An isoleucine on one strand of a phage head closure protein from Hyphomicrobiaceae lies where the framework and all three CDRs of a starting nanobody meet. That protein, possibly just one domain of it, is the target. All structures and binding effects here are model predictions, and experiments might show something different.

Target sequence: MSSVKRPPPIGAMRDRFVLEAPTRTADGSGGVYETWIAIAEVWGALIASSGSERFVNGRIEGRITHEVWIRTRADVAPSTRLRLGTRLLHIRAVLIGDQVRHRMRLLCEERDL

Starting nanobody: QVQLQESGGGLVQAGGSLRLSCAASGGISSLNTMGWFRQAPGKEREFVAASRIRDDKTYYADSVRGRFTISRDNAKNTVYLEMNSLKPEDTAVYYCAALEIRPNSRGDPDYHFFWGQGTQVTVSS

Backbone model:
């Protein structure tokens, strides 16, 4: 029995995300905080997940709250995040989703601001 | 090492305009994006604008959209920020930033940031 995830239809990829890369900035008190720079706009489908923990590359990367399907691209990695308006989706895993349709699947944890 | 040098900051009255420049030098062939951040006193550094080098696609913070314009001169490896309709809340140190994306030994993207020393912009009422 397989529970293979199917990519959503292309018409369902209606959300415009901003892909952001992080940098660390000194806060003036000996600590650091992250700031983020936009590097791309990406259309995708946002799908809520069960919230189960996800084990990636031998580590638990936090709770997975969402999946995002996007077209395949080389500049996405787990250190980046997707912004959708005020919503922040931190990418925890990048999976090969559907090579025939050139789609990839991103496992994300939504963080509150 | 990528080196960034800002210029063009200064004092301007509200409603005025300034143009910032940032010249990049060093190992610049693999830069993905150049852009601007700013930091007002007592606040965290925040994104302002960016230009993707491959195709000059631009990105703006909502607070500056429509007032600021980012552009690039590829031949000179220089990015510009034209700031119009300036407000006192635009007062900040403006930092040039560059992002390099290179694959690591496993073929995954690595993200490397470079920063300028900053240039002060002061907008008086």
């Amino acid at each position: 029995m397989s529970s293979v995830k199917r990519p959503p239809p292309i018409g369902a990829m209606r959300d415009r995300f901003v892909l952001e890369a992080p940098t660390r900035t000194a806060d003036g008190s000996g600590g650091v905080y992250e700031t983020w720079i936009a590097i791309a706009e990406v259309w995708g489908a946002l799908i809520a997940s069960s919230g189960s923990e996800r084990f990636v590359n031998g580590r638990i990367e936090g709770r997975i709250t969402h999946e995002v399907w996007i077209r395949t691209r080389a500049d996405v990695a787990p250190s980046t995040r997707l912004r959708l308006g005020t919503r922040l989706l931190h990418i925890r895993a990048v999976l090969i989703g559907d090579q025939v349709r050139h789609r990839m699947r991103l496992l994300c944890e939504e963080r509150d601001l | 090492q990528v080196q960034l040098q800002e210029s063009g900051g200064g004092l301007v009255q509200a409603g005025g305009s300034l143009r910032l420049s940032c010249a990049a030098s060093g190992g610049i062939s693999s830069l993905n994006t150049m852009g601007w951040f700013r930091q007002a006193p007592g606040k965290e550094r925040e994104f302002v604008a960016a230009s993707r080098i491959r195709d000059d696609k631009t990105y703006y913070a909502d607070s500056v959209r429509g007032r600021f314009t980012i552009s690039r001169d590829n031949a000179k490896n220089t990015v510009y920020l034209e700031m119009n309709s300036l407000k006192p809340e635009d007062t900040a140190v403006y930092y040039c930033a560059a992002l390099e994306i290179r694959p690591n030994s496993r073929g995954d993207p690595d993200y490397h940031f470079f920063w300028g020393q900053g240039t002060q912009v002061t907008v008086s009422s």

Numbering runs sequentially along each chain, not by an antibody scheme. Swaps are always in the nanobody, and target residues are marked as such. Each variant is built on, and compared with, the best design so far, called the incumbent.

## Variant 1

What follows from R52D and Y59W in CDR2, with Y111K and F113L in CDR3?

Result: The calculation strongly disfavors them, and no reliable pose emerges. In the incumbent, Y111 rests on target A21, A77 and T80 and hydrogen-bonds to the backbone of target D75 and A77, while F113 covers target A21, P22, T23 and I37. Losing both rings plausibly removes much of the grip.

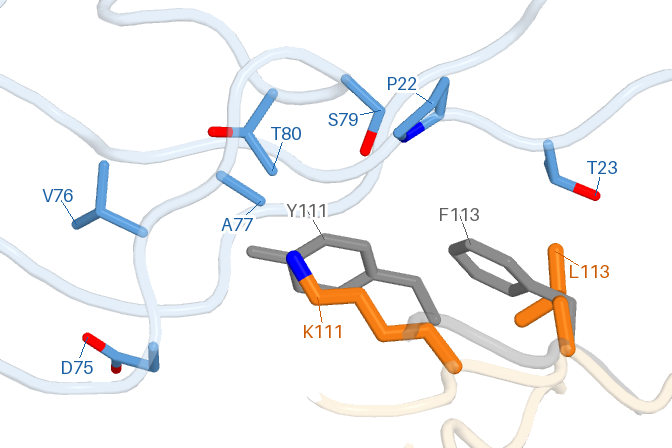
Y111K and F113L on the earlier pose near target P22, T23, D75 and A77, with old side chains gray, new ones orange and target residues blue. Each close-up shows one of several predicted models, with close polar atoms joined by dashes; only those that persist from model to model count as bonds in the text.

## Variant 2

How do T33V in CDR1, Y59W and F113S fare?

Result: This is a poorer predicted binder, with an uncertain pose. T33 had touched target I37, and Y59 target A38. Serine is too small to replace the F113 ring, though any of the swaps could be responsible.

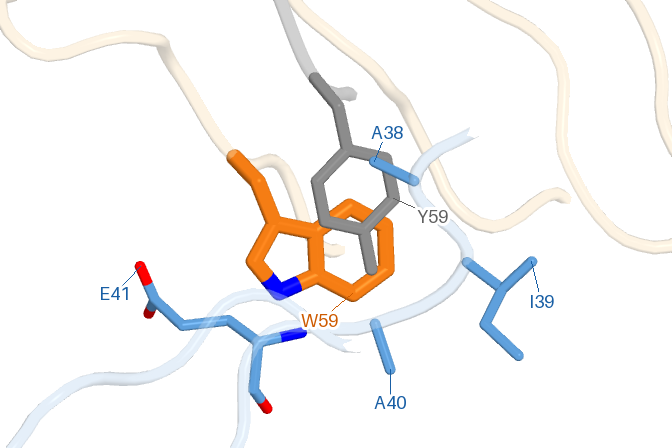
Y59W beside target A38, I39, A40 and E41.

## Variant 3

What happens with I101L, P109Q and Y111F, all in CDR3?

Result: The variant is far inferior by the score and cannot be placed with confidence. Phenylalanine lacks the hydroxyl that Y111 can offer the target backbone, and glutamine loosens the loop where P109 met target D75 and A77. Either may matter more than I101, which only grazed the target.

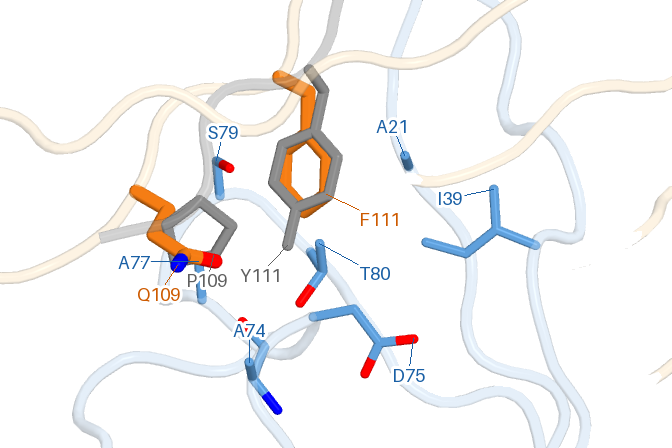
Y111F and P109Q near target A21, D75, A77 and T80.

## Variant 4

Where do N32R, R52F, I53V and P109L lead?

Result: The calculation favors them, and all four carry forward. In CDR1, R32 forms a salt bridge with target D75, where asparagine only brushed target I39. F52 lies on target A38, I39 and A40, a nonpolar stretch that arginine hardly reached. L109 keeps proline's partners, and V53 makes no lasting contact. The new bridge and packing probably outweigh a lost salt bridge between K57 and target E41.

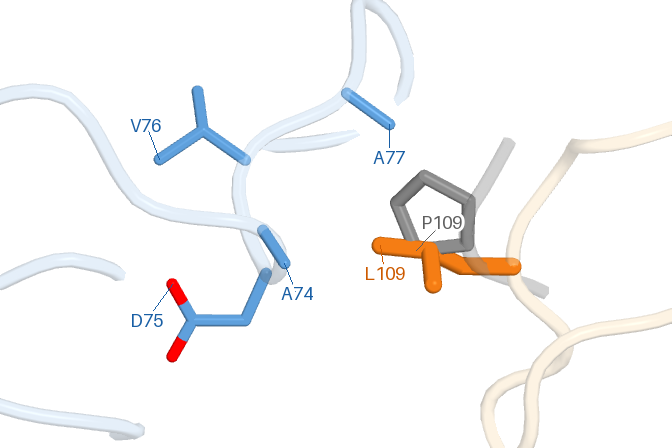
P109L beside target A74, D75, V76 and A77.

## Variant 5

What is the effect of K57S, I101V and L109P?

Result: The variant is expected to be a much stronger binder and becomes the incumbent. The swapped positions hardly explain why: S57 still only skims target E41, V101 leaves target I39, and P109 keeps target D75 but drops A77. Elsewhere, T33 and Y111 gain hydrogen bonds to the backbone of target I39 and A77, respectively. The restored proline may help set the loop's shape.

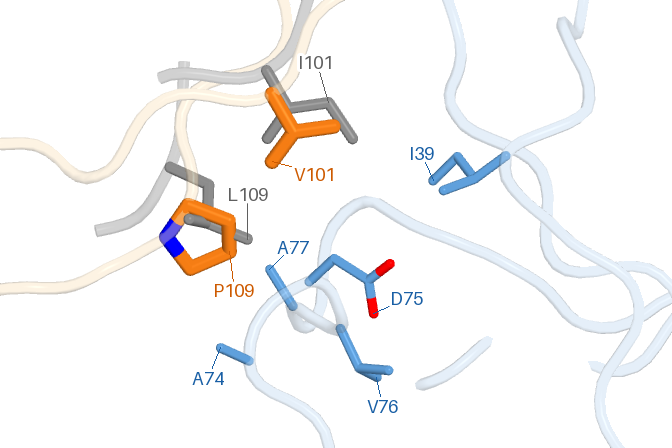
L109P and I101V near target I39, D75 and A77.

## Variant 6

How does the design respond to F52S, S57N and F113L?

Result: It is a far poorer predicted binder, without a dependable pose. F52 had spanned target A38 to E41, and F113 target A21 to T23 plus I37. Shrinking both probably leaves too little nonpolar contact.

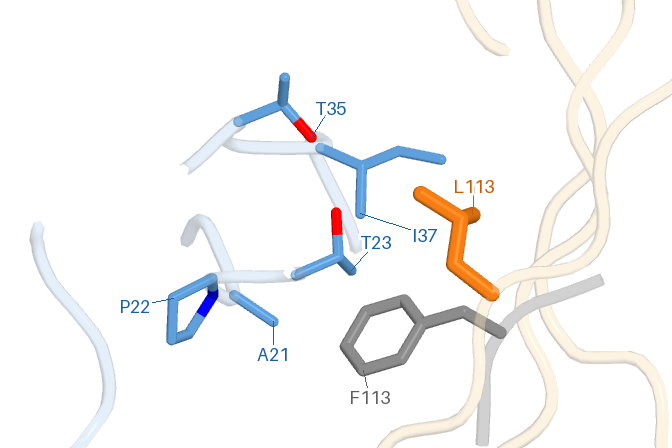
F113L near target A21, P22, T23 and I37.

## Variant 7

What comes of F52N, Y59F and L99K?

Result: By the score, the variant is greatly inferior, and its placement is unresolved. Y59 had touched target V18. The likelier trouble is a polar amide replacing the F52 ring, along with a charge where L99 of CDR3 met the hydrophobic target I37 and I39.

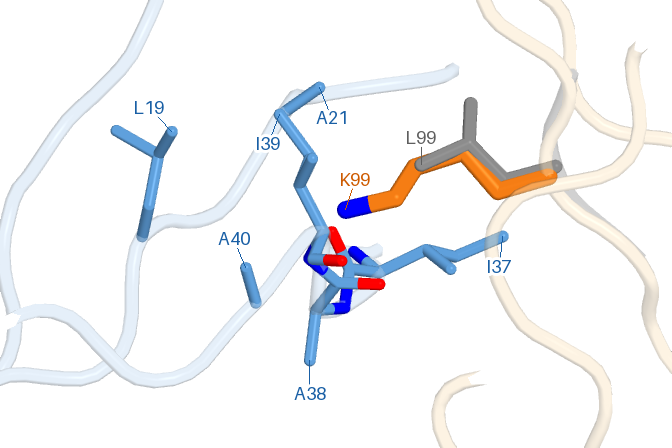
L99K on the earlier pose, near target I37, A38 and I39.

## Variant 8

What do R32K, T33P and F113D bring?

Result: They are heavily disfavored by the calculation, which finds no convincing pose. Proline cannot donate hydrogen bonds, so it is a doubtful substitute for T33 at the backbone of target A38 and I39. Aspartate also brings charge to the largely nonpolar patch under F113.

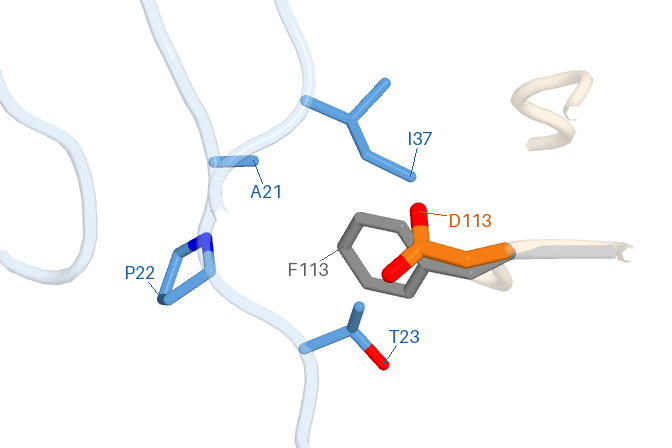
F113D on the earlier pose, near target A21, P22, T23 and I37.

## Variant 9

How do R32L, F52M, Y59R and F113L work out together?

Result: A much weaker binder is expected. L32 settles on target I39, but M52 loses target E41, and L113 loses target A21 and P22. R59 keeps target V18 while approaching target R83, a like charge. Thinner packing and repulsion may both contribute.

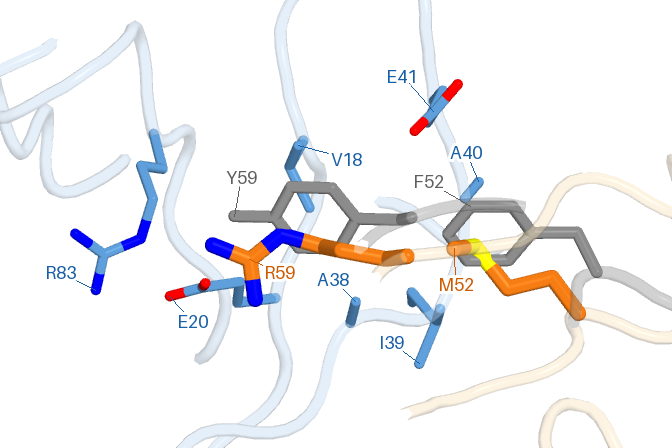
F52M and Y59R near target V18, A38, E41 and R83.

## Variant 10

What happens with Y59F, L99A and P103I?

Result: This is a better predicted binder, so it takes over as incumbent. F59 adds target R83 to its contact with target V18, and I103 in CDR3 reaches target A74, whereas proline had no stable partner. A99 largely withdraws from target I37 and I39, perhaps letting its neighbors settle, since T33 gains packing on target A38 and F52 on target V18. No swap can be credited alone.

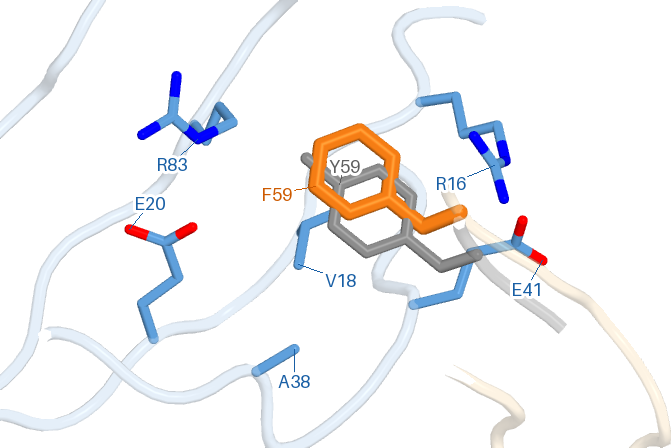
Y59F beside target V18, E20 and R83.

## Variant 11

What is the outcome of T58L, V101T and F113Y?

Result: The variant is far inferior by the score, which the contacts do not readily explain. L58 retains a backbone hydrogen bond to target R16, and Y113 keeps the ring's partners while adding a bond to the backbone of target P22. T101 trades target I39 for D75. Burying new hydroxyls may cost more than it returns.

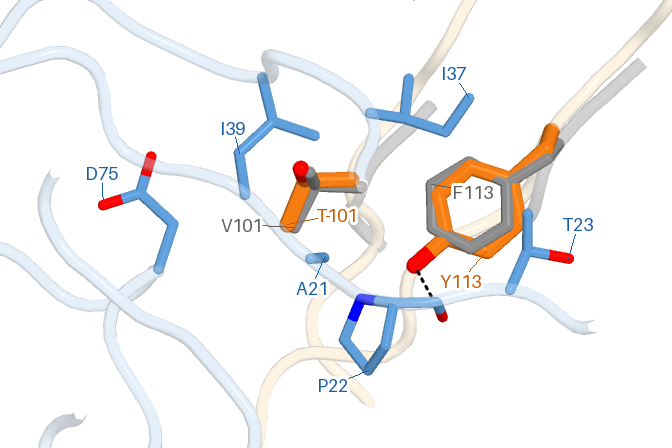
F113Y and V101T near target P22, I37, I39 and D75.

## Variant 12

Where do T33I, F52L and Y111V leave the design?

Result: It is expected to bind much more weakly, and its pose shifts. I33 touches target I39 but lacks threonine's hydrogen bonds, L52 keeps only target I39 and A40, and V111 scarcely reaches the target. The lost bonds at 33 and 111 may have been holding the nanobody in register.

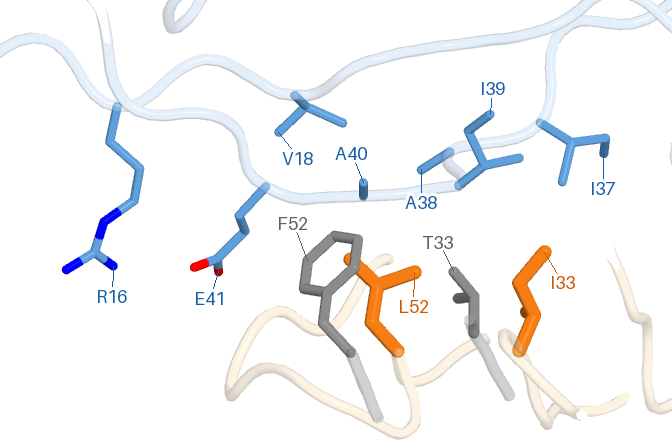
F52L and T33I near target V18, A38, I39 and A40.

## Variant 13

How do S57R, I103S and F113M compare with the incumbent?

Result: The calculation disfavors them by a wide margin and gives no trustworthy pose. S57 sat lightly by target R16 and E41, so arginine could meet either charge. Serine probably forfeits the I103 contact with target A74, and flexible methionine may poorly mimic a flat ring.

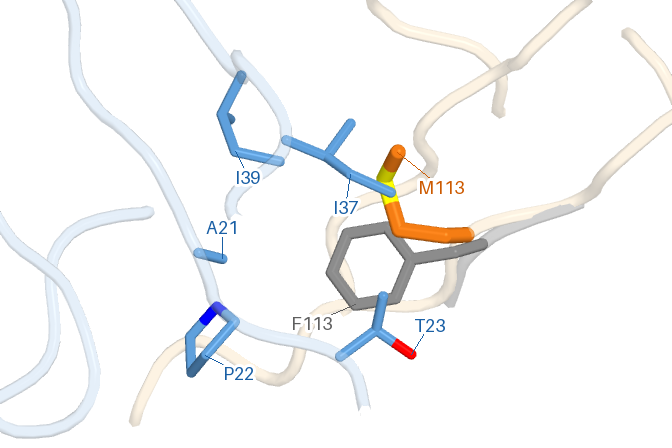
F113M on the earlier pose, near target A21, P22, T23 and I37.

## Variant 14

What do F52L, D55E, Y111P and F113L do?

Result: They give a much poorer predicted binder in an altered pose. E55 touches target E41, still acid beside acid. L52 loses target V18 and E41, P111 keeps only target A21, and L113 again loses target A21 and P22. Removing three aromatic rings is the likely cost.

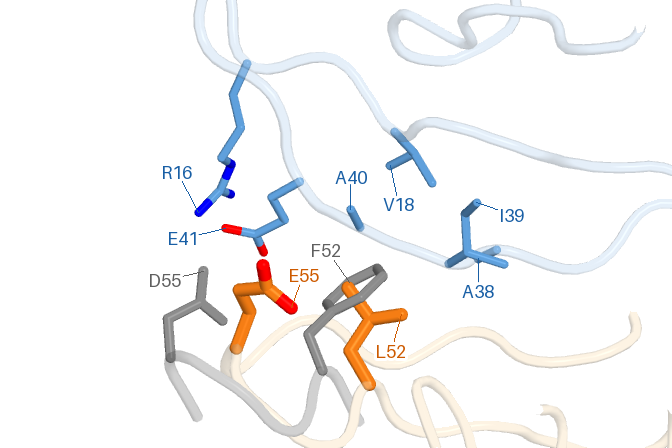
F52L and D55E near target V18, A38, A40 and E41.

## Variant 15

What follows from R32N, A99Y and G107W?

Result: The variant is greatly inferior by the score, with no settled pose. Asparagine cannot keep the R32 salt bridge to target D75. Large rings may also crowd the interface where A99 skimmed target I37 to I39 and G107 of CDR3 skimmed target A74.

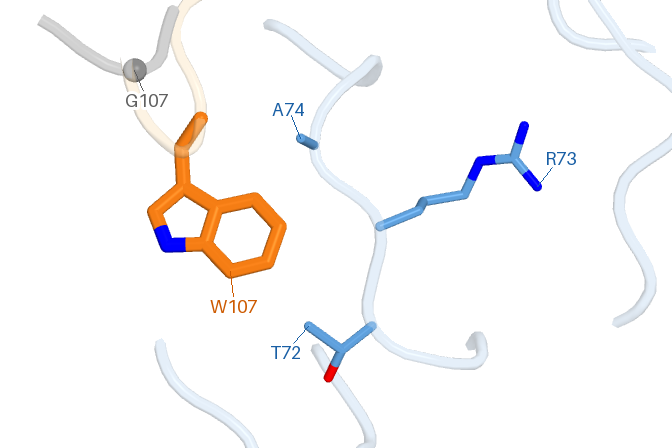
G107W on the earlier pose, near target T72, R73 and A74.

## Variant 16

How do R32H, F52A, D55R and A99V fare?

Result: A weaker binder is expected. H32 gives up the bridge to target D75 and rests on target I39, A52 loses steady contact, and R55 finds no partner. V99 gains target I37. That packing, and relief from like charges at target R73 and E41, may soften the loss.

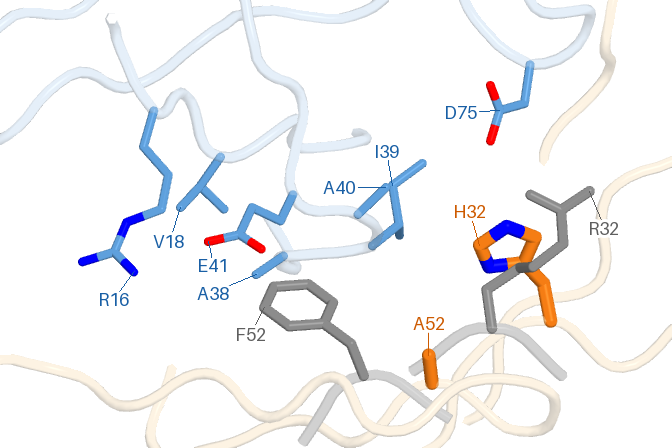
F52A and R32H near target A38, I39, E41 and D75.

## Variant 17

What is the effect of R32N, F52R, F59Y and I103R?

Result: The calculation strongly disfavors the set, and the nanobody changes position. N32 loses the salt bridge, R103 loses target A74, R52 moves to target I37, and Y59 moves to target A21 and I39. Three swaps restore starting residues, consistent with some of those earlier changes having helped.

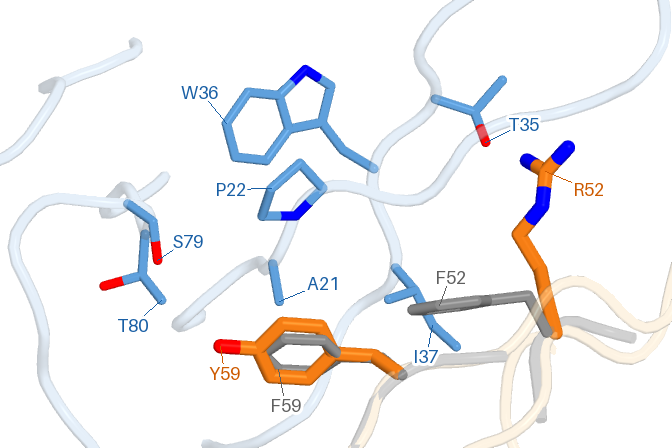
F52R and F59Y near target A21, W36 and I37, with the old binder laid onto the new pose.

## Variant 18

What comes of F52L, S57Y and P109Y?

Result: This is a far poorer predicted binder, and its pose is in doubt. Leucine covered less of the target than F52 in earlier variants. Tyrosines may also be too bulky where S57 approached target R16 and E41 and P109 lay against target D75 and A77.

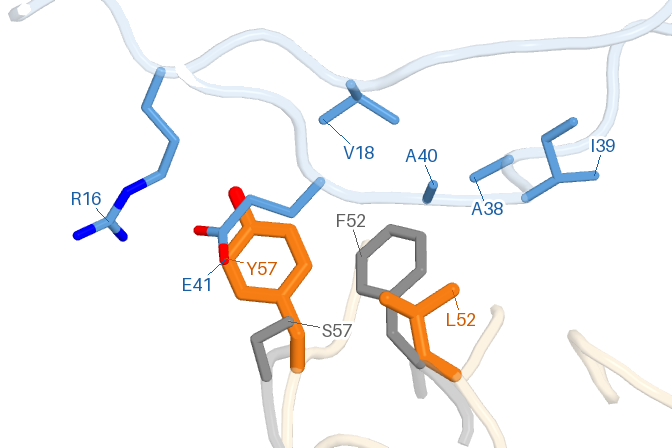
F52L and S57Y near target R16, V18, A40 and E41.

## What the target wants

Variant 10 is the best overall, far superior to the start by the score and with a confidently predicted interface. It carries N32R, R52F, I53V, K57S, Y59F, L99A, I101V and P103I.

Final nanobody: QVQLQESGGGLVQAGGSLRLSCAASGGISSLRTMGWFRQAPGKEREFVAASFVRDDSTFYADSVRGRFTISRDNAKNTVYLEMNSLKPEDTAVYYCAAAEVRINSRGDPDYHFFWGQGTQVTVSS

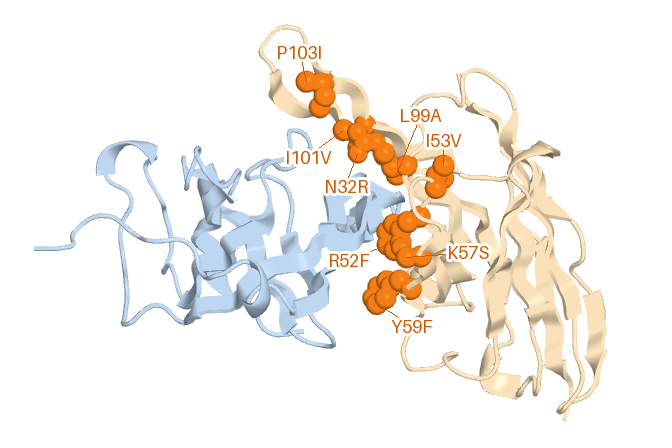
The final complex, with the target pale blue, the nanobody pale orange and side chains that differ from the start as orange spheres.

The predictions favor aromatic rings over the target's mostly nonpolar surface: F52 across target V18 and A38 to E41, F59 on target V18 and R83, F113 on target A21 to T23 and I37, and Y111 on target A21, I39, A77 and T80. They also favor hydrogen bonds to the target backbone from T33 and Y111, and R32 paired with target D75. Compact residues at 57, 99 and 101, isoleucine at 103 and proline at 109 accompany these, while the framework rests on target Y33, T35 and I37.

Because swaps always came in groups, each preference is an inference. The predictions argue against replacing the rings at 52, 111 or 113, even with close relatives, against placing a positive charge near target R83 or any charge on target I37 and I39, and against adding bulky rings at 57, 99, 107 or 109.